Researcher: The target is an XRE family transcriptional regulator from Clostridium.

Target sequence: MGLNKFALKNLMDERFNSSYTKLSRAIGVDVAHVYRVLAKNNTPGIKFFNGIIKWCTDNQLDYREYIFLPKPLTVVNKIAKV

Starting minibinder sequence: MTLEEAKEEIERILKEGRPISDEEVDEFEDVVLKNIASEEHLDEFDRQIGNRESFSSLSDKLRGLLEFIEKIQ

Modeller: All structures and binding effects discussed here are computed predictions, not experimental measurements.

Researcher: What does p.Asp30Glu, in the binder's second helix, do?

Modeller: Predicted binding is far weaker. Binder Asp30 rests against target Ser19 and hydrogen bonds to Ser19, Thr21 and the backbone of Tyr20 and Thr21, where a target helix begins. Glutamate keeps the charge but gives no reliable bound arrangement, suggesting that its extra methylene spoils a close fit.

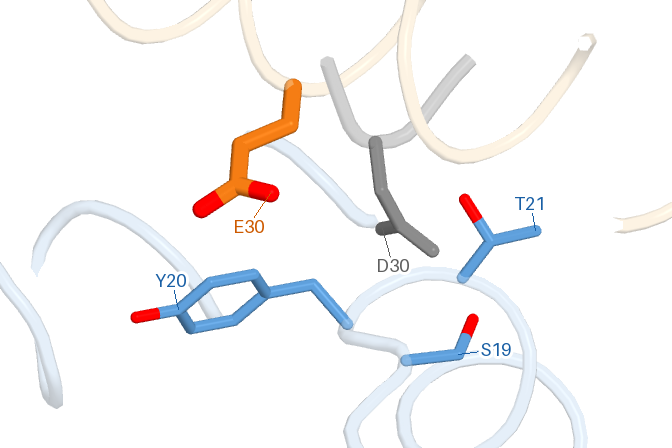
Binder p.Asp30Glu beside target Ser19, Tyr20 and Thr21, with the old side chain gray, the new one orange and target residues blue. In every panel, a dashed line is a polar contact in that particular model; some don't hold up in repeat predictions, and the text doesn't count them.

Researcher: What about p.Glu39Arg with p.Phe45Ala, in the third helix?

Modeller: This candidate is a much poorer predicted binder. Binder Glu39 forms a salt bridge and a backbone hydrogen bond with target Arg36, while binder Phe45 lies against target Val31. The mutant cannot be placed with confidence. Charge repulsion and lost hydrophobic packing are both plausible causes.

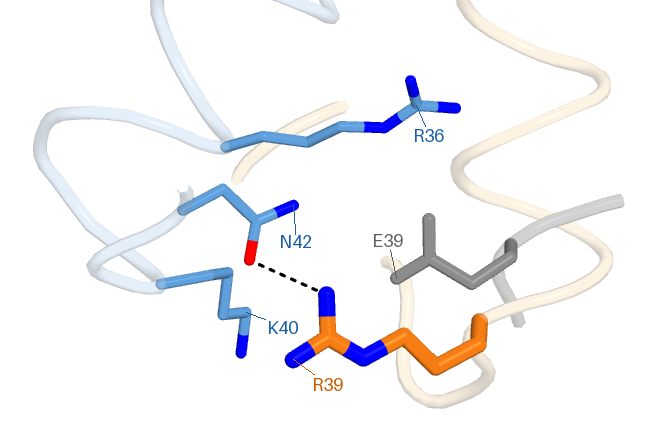
Binder p.Glu39Arg with target Arg36, Lys40 and Asn42.

Researcher: And p.Thr2Asn, in a loop, with p.Ile49Phe in the third helix?

Modeller: Predicted binding is about the same, so neither is kept. Neither position touches the target consistently, before or after. Binder Asn51 gains a hydrogen bond to the backbone of target Val29, without evident benefit.

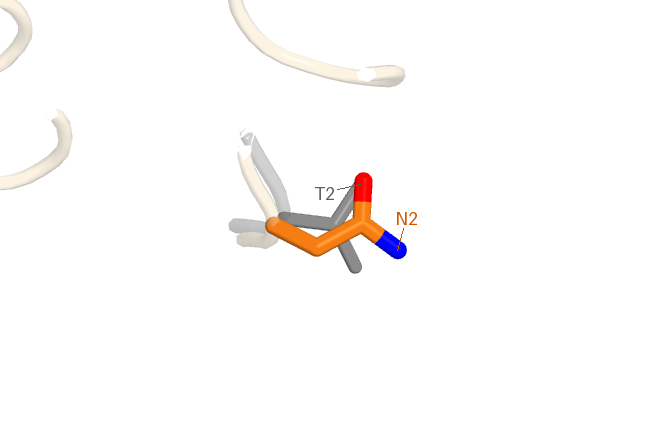
Binder p.Thr2Asn, with no target residue near enough to draw.

Researcher: How does p.Asp30Asn fare alongside the loop mutation p.Ile36Gln?

Modeller: The pair is predicted to bind far more weakly, with no dependable model of the complex. Binder Ile36 has no regular target contact to lose, so suspicion falls on removing the charge of binder Asp30 beside target Ser19 through Thr21, though this candidate cannot separate the two.

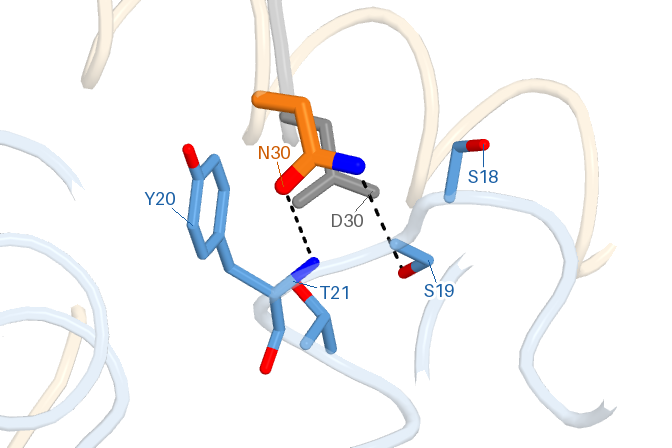
Binder p.Asp30Asn with target Ser18, Ser19, Tyr20 and Thr21.

Researcher: What happens with p.Glu39Asp and p.Asp46Glu, both in the third helix?

Modeller: Predicted binding is stronger, and this becomes the parent sequence. The shorter binder Asp39 retains the salt bridge and backbone hydrogen bond with target Arg36. Binder Glu46 still lies against target Ala32 and the like-charged target Asp30. In this model it loses its hydrogen bonds to the backbone of target Val31 and Ala32, and binder Leu42 loses touch with that alanine. These contacts do not explain the gain.

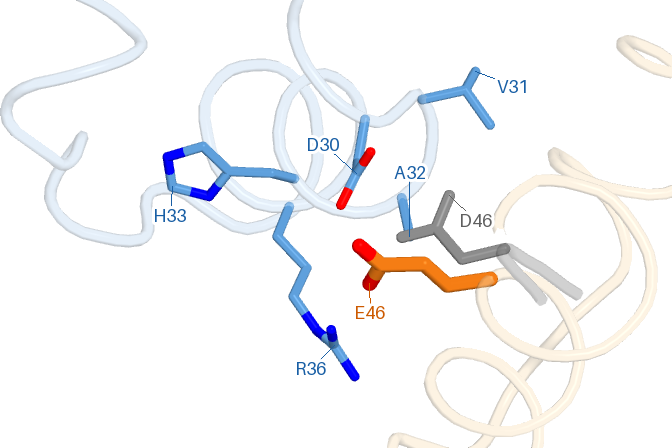
Binder p.Asp46Glu with target Asp30, Val31, Ala32, His33 and Arg36.

Researcher: What about p.Lys34Gln, in the second helix?

Modeller: It is predicted to bind more tightly and joins the parent sequence. Binder Lys34 leans on target Tyr20. Glutamine preserves that contact and adds packing and a backbone hydrogen bond with target Tyr35. A neutral amide may settle between these aromatic residues more readily than a charged lysine.

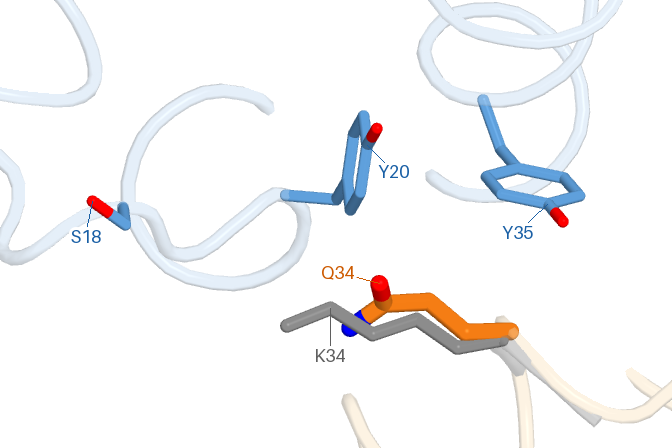
Binder p.Lys34Gln with target Ser18, Tyr20 and Tyr35.

Researcher: And p.Glu29Arg, in the second helix, together with p.Glu46Arg?

Modeller: That makes a far poorer predicted binder. In the parent sequence, Glu29 touches target Thr21. Binder Glu46 meets target Asp30 and Ala32, and here does hydrogen bond to the backbone of target Val31 and Ala32. The mutant's placement is uncertain. Arginine might seem a good partner for target Asp30, but it is bulky and its side chain cannot accept hydrogen bonds from backbone amides.

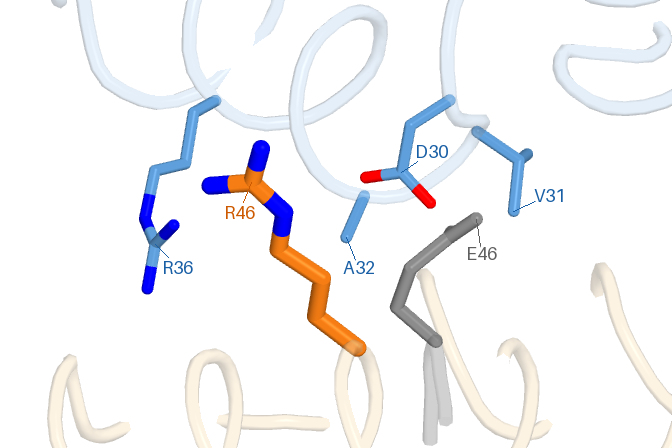
Binder p.Glu46Arg with target Asp30, Val31, Ala32 and Arg36.

Researcher: What if p.Glu46Arg comes with p.Leu42Val, in the third helix?

Modeller: Predicted binding is again much weaker, and no convincing complex emerges. Binder Leu42 nestles against target Tyr35, Arg36 and Lys40, which a shorter valine may not reach. Arginine at binder position 46 is common to this candidate and the previous one, making it suspect without isolating its effect.

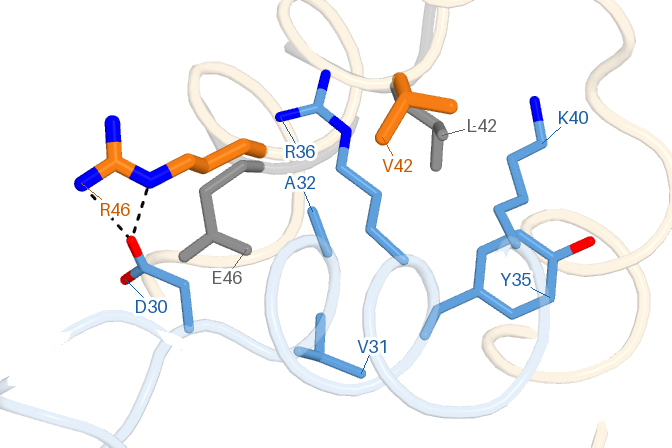
Binder p.Glu46Arg and p.Leu42Val with target Asp30, Val31, Ala32, Tyr35, Arg36 and Lys40.

Researcher: How does p.Asp30Glu with p.Asp39Lys compare?

Modeller: It is predicted to bind far more weakly than the parent sequence. Binder Glu30 still hydrogen bonds to target Tyr20 and Thr21 but gives up Ser19. Binder Lys39 loses target Arg36, as might be expected of two positive charges. The binder also shifts: its Asp26 reaches target Val31, while its Glu29 and Leu33 leave target Thr21 and Tyr20, respectively.

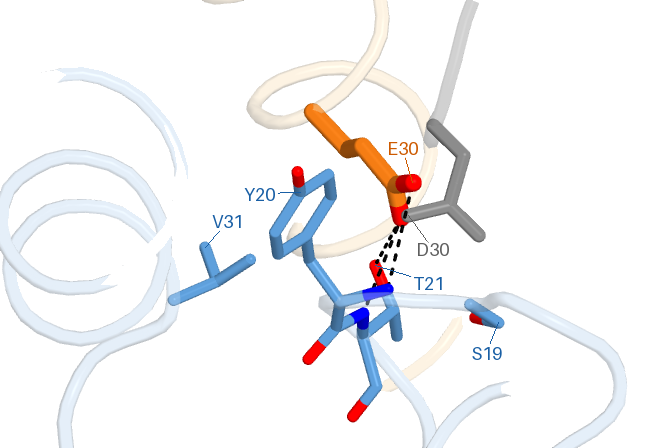
Binder p.Asp30Glu with target Ser19, Tyr20, Thr21 and Val31.

Researcher: What about p.Asp30Asn with the third-helix mutation p.Asp43Glu?

Modeller: This is a much poorer predicted binder. Binder Glu43 preserves the salt bridge to target Arg36. Binder Asn30, however, trades the aspartate's hydrogen bond network for a bond to the backbone of target Ser18 and contact with Tyr20. The salt bridges from binder Glu23 to target Lys22 and from binder Asp26 to target Arg25 also disappear, pointing to trouble along the second helix.

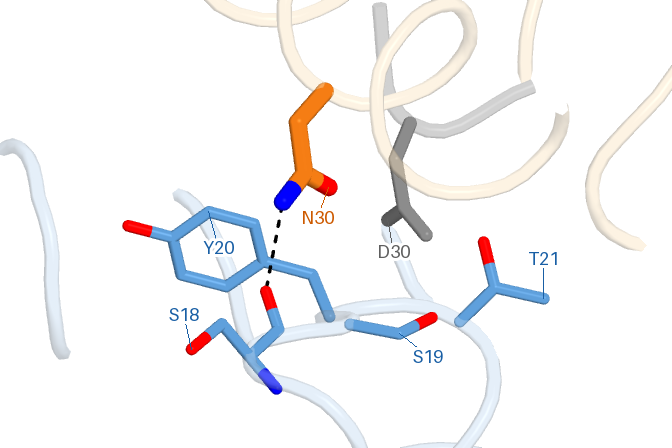
Binder p.Asp30Asn beside target Ser18 through Thr21.

Researcher: And p.Asp30Glu combined with p.Leu42Asp?

Modeller: Predicted binding is weaker, so the parent sequence stands. Binder Glu30 holds on to target Thr21 but loses its bonds to Ser19 and the Tyr20 backbone, and the binder shifts again. Binder Asp42 replaces leucine's packing with a salt bridge to target Arg36. That might cushion the loss, which is smaller than in the other p.Asp30Glu candidates.

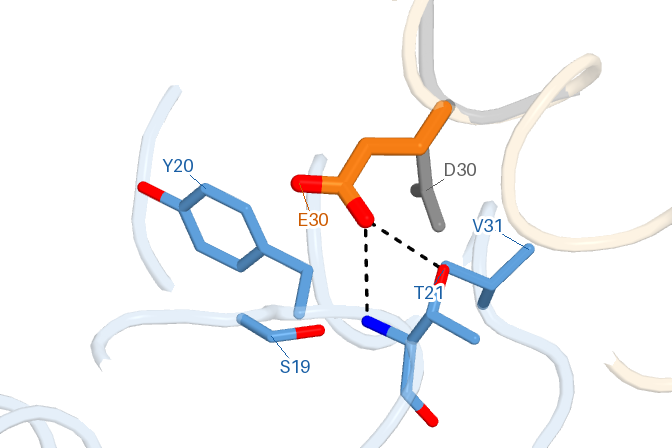
Binder p.Asp30Glu with target Ser19, Tyr20, Thr21 and Val31, the old binder overlaid on the new pose.

Researcher: What do p.Asp43Asn and p.Glu46Gln do?

Modeller: Together they give a better predicted binder, and both enter the parent sequence. Binder Asn43 exchanges the salt bridge with target Arg36 for a hydrogen bond. Binder Gln46 keeps its packing and its bonds to the backbone of target Val31 and Ala32, and now hydrogen bonds to target Asp30. Relief of charge repulsion there is a likely reason, although neither mutation appears alone. Binder Asp26 and Leu42 also gain packing against target Lys22 and Ala32, respectively.

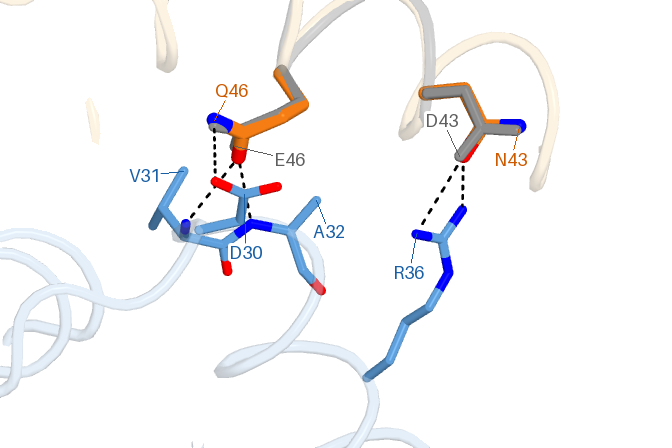
Binder p.Glu46Gln and p.Asp43Asn with target Asp30, Val31, Ala32 and Arg36.

Researcher: What does p.Asp30Asn do by itself?

Modeller: The candidate is predicted to bind far more weakly. Binder Asn30 again abandons the original network for the backbone of target Ser18 and contact with Tyr20. Binder Glu23 and Asp26 lose their salt bridges, and a new one from binder Asp22 to target Lys22 does not compensate. Since asparagine is about the size of aspartate, the charged carboxylate appears to matter: it suits the exposed backbone amides at the start of a helix.

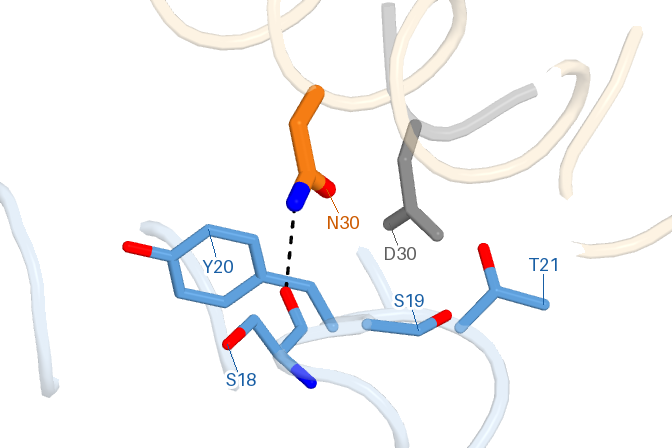
Binder p.Asp30Asn near target Ser18, Ser19, Tyr20 and Thr21.

Researcher: How about p.Leu33Met, in the second helix, with p.Leu42Phe?

Modeller: Predicted binding is much weaker. Binder Leu33 sits against target Tyr20 and Tyr35, and binder Leu42 against target Ala32, Tyr35 and Arg36. Both replacements are hydrophobic, yet no trustworthy bound structure results. Shape may therefore matter around target Tyr35, though either mutation could be responsible.

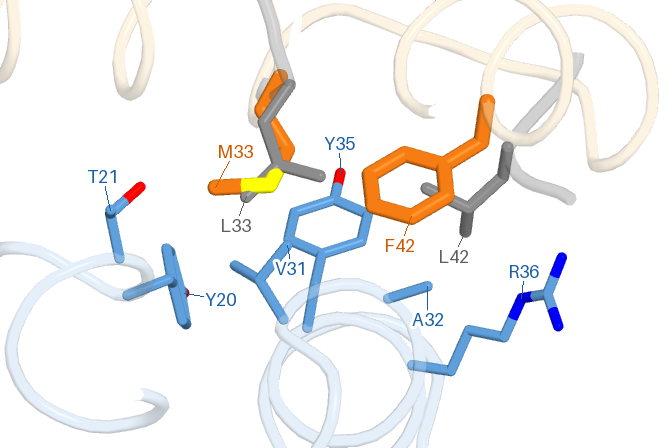
Binder p.Leu42Phe and p.Leu33Met with target Tyr20, Thr21, Val31, Ala32, Tyr35 and Arg36.

Researcher: And p.Glu53Asp, in a binder loop?

Modeller: Predicted binding is essentially unchanged, and the parent sequence stays. Neither side chain engages the target steadily. Binder Asp26 stops touching target Lys22, at no apparent cost.

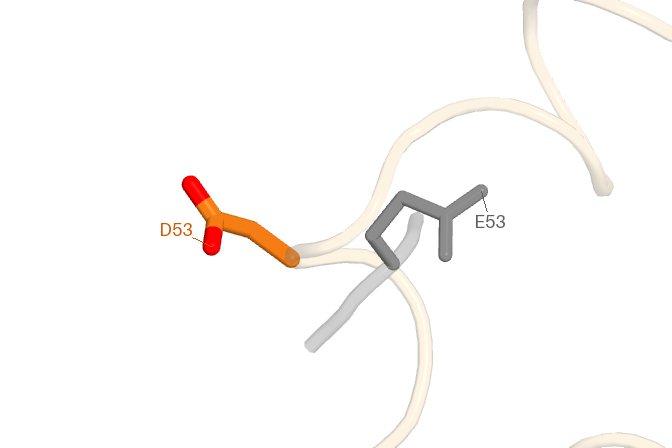
Binder p.Glu53Asp, the old binder overlaid on the new pose, with no target residue near enough to draw.

Researcher: What about p.Asp26Trp in the second helix and p.Phe45Met in the third?

Modeller: They make a far poorer predicted binder. Binder Trp26 still touches target Thr21 and Lys22 but cannot form the salt bridge to Arg25, while binder Met45 loses phenylalanine's contact with target Val31. Binder Glu23, Glu29 and Asp39 also shed interactions. The damage cannot be assigned to just one mutation.

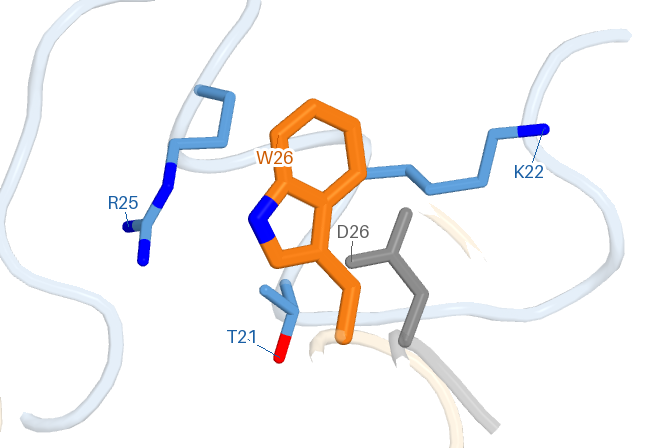
Binder p.Asp26Trp with target Thr21, Lys22 and Arg25.

Researcher: Which design is best overall?

Modeller: The one carrying p.Lys34Gln, p.Glu39Asp, p.Asp43Asn and p.Asp46Gln, the last reached by way of glutamate. It is predicted to bind far more tightly than the starting design, and its interface is modelled with confidence.

Final sequence: MTLEEAKEEIERILKEGRPISDEEVDEFEDVVLQNIASDEHLNEFQRQIGNRESFSSLSDKLRGLLEFIEKIQ

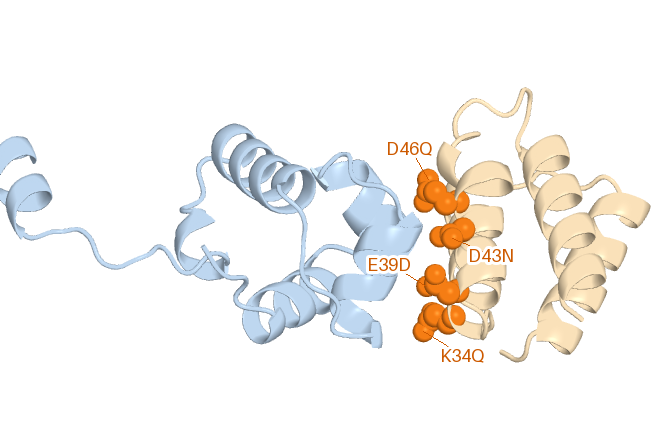
The final complex, with the target pale blue, the binder pale orange and side chains that differ from the start as orange spheres.

Researcher: What does this target want from a binder?

Modeller: The predictions most clearly favor aspartate at binder position 30, bonding to target Ser19 through Thr21. Nearby, acidic binder residues 23 and 26 pair with target Lys22 and Arg25. Binder Leu33, Leu42 and Phe45 cover the patch formed by target Tyr20, Val31, Ala32 and Tyr35. Glutamine is preferred to lysine at binder position 34, although only its contact with target Tyr20 persists in the final model. Target Arg36 is met by binder Asp39 and Asn43, and the best design faces target Asp30 with a neutral glutamine at position 46 that can both donate and accept hydrogen bonds.

The predictions argue most firmly against lengthening or neutralizing binder Asp30. On evidence from paired mutations only, they also disfavor positive charges at binder positions 29, 39 and 46, tryptophan at 26, and reshaping the hydrophobic side chains at 33, 42 and 45.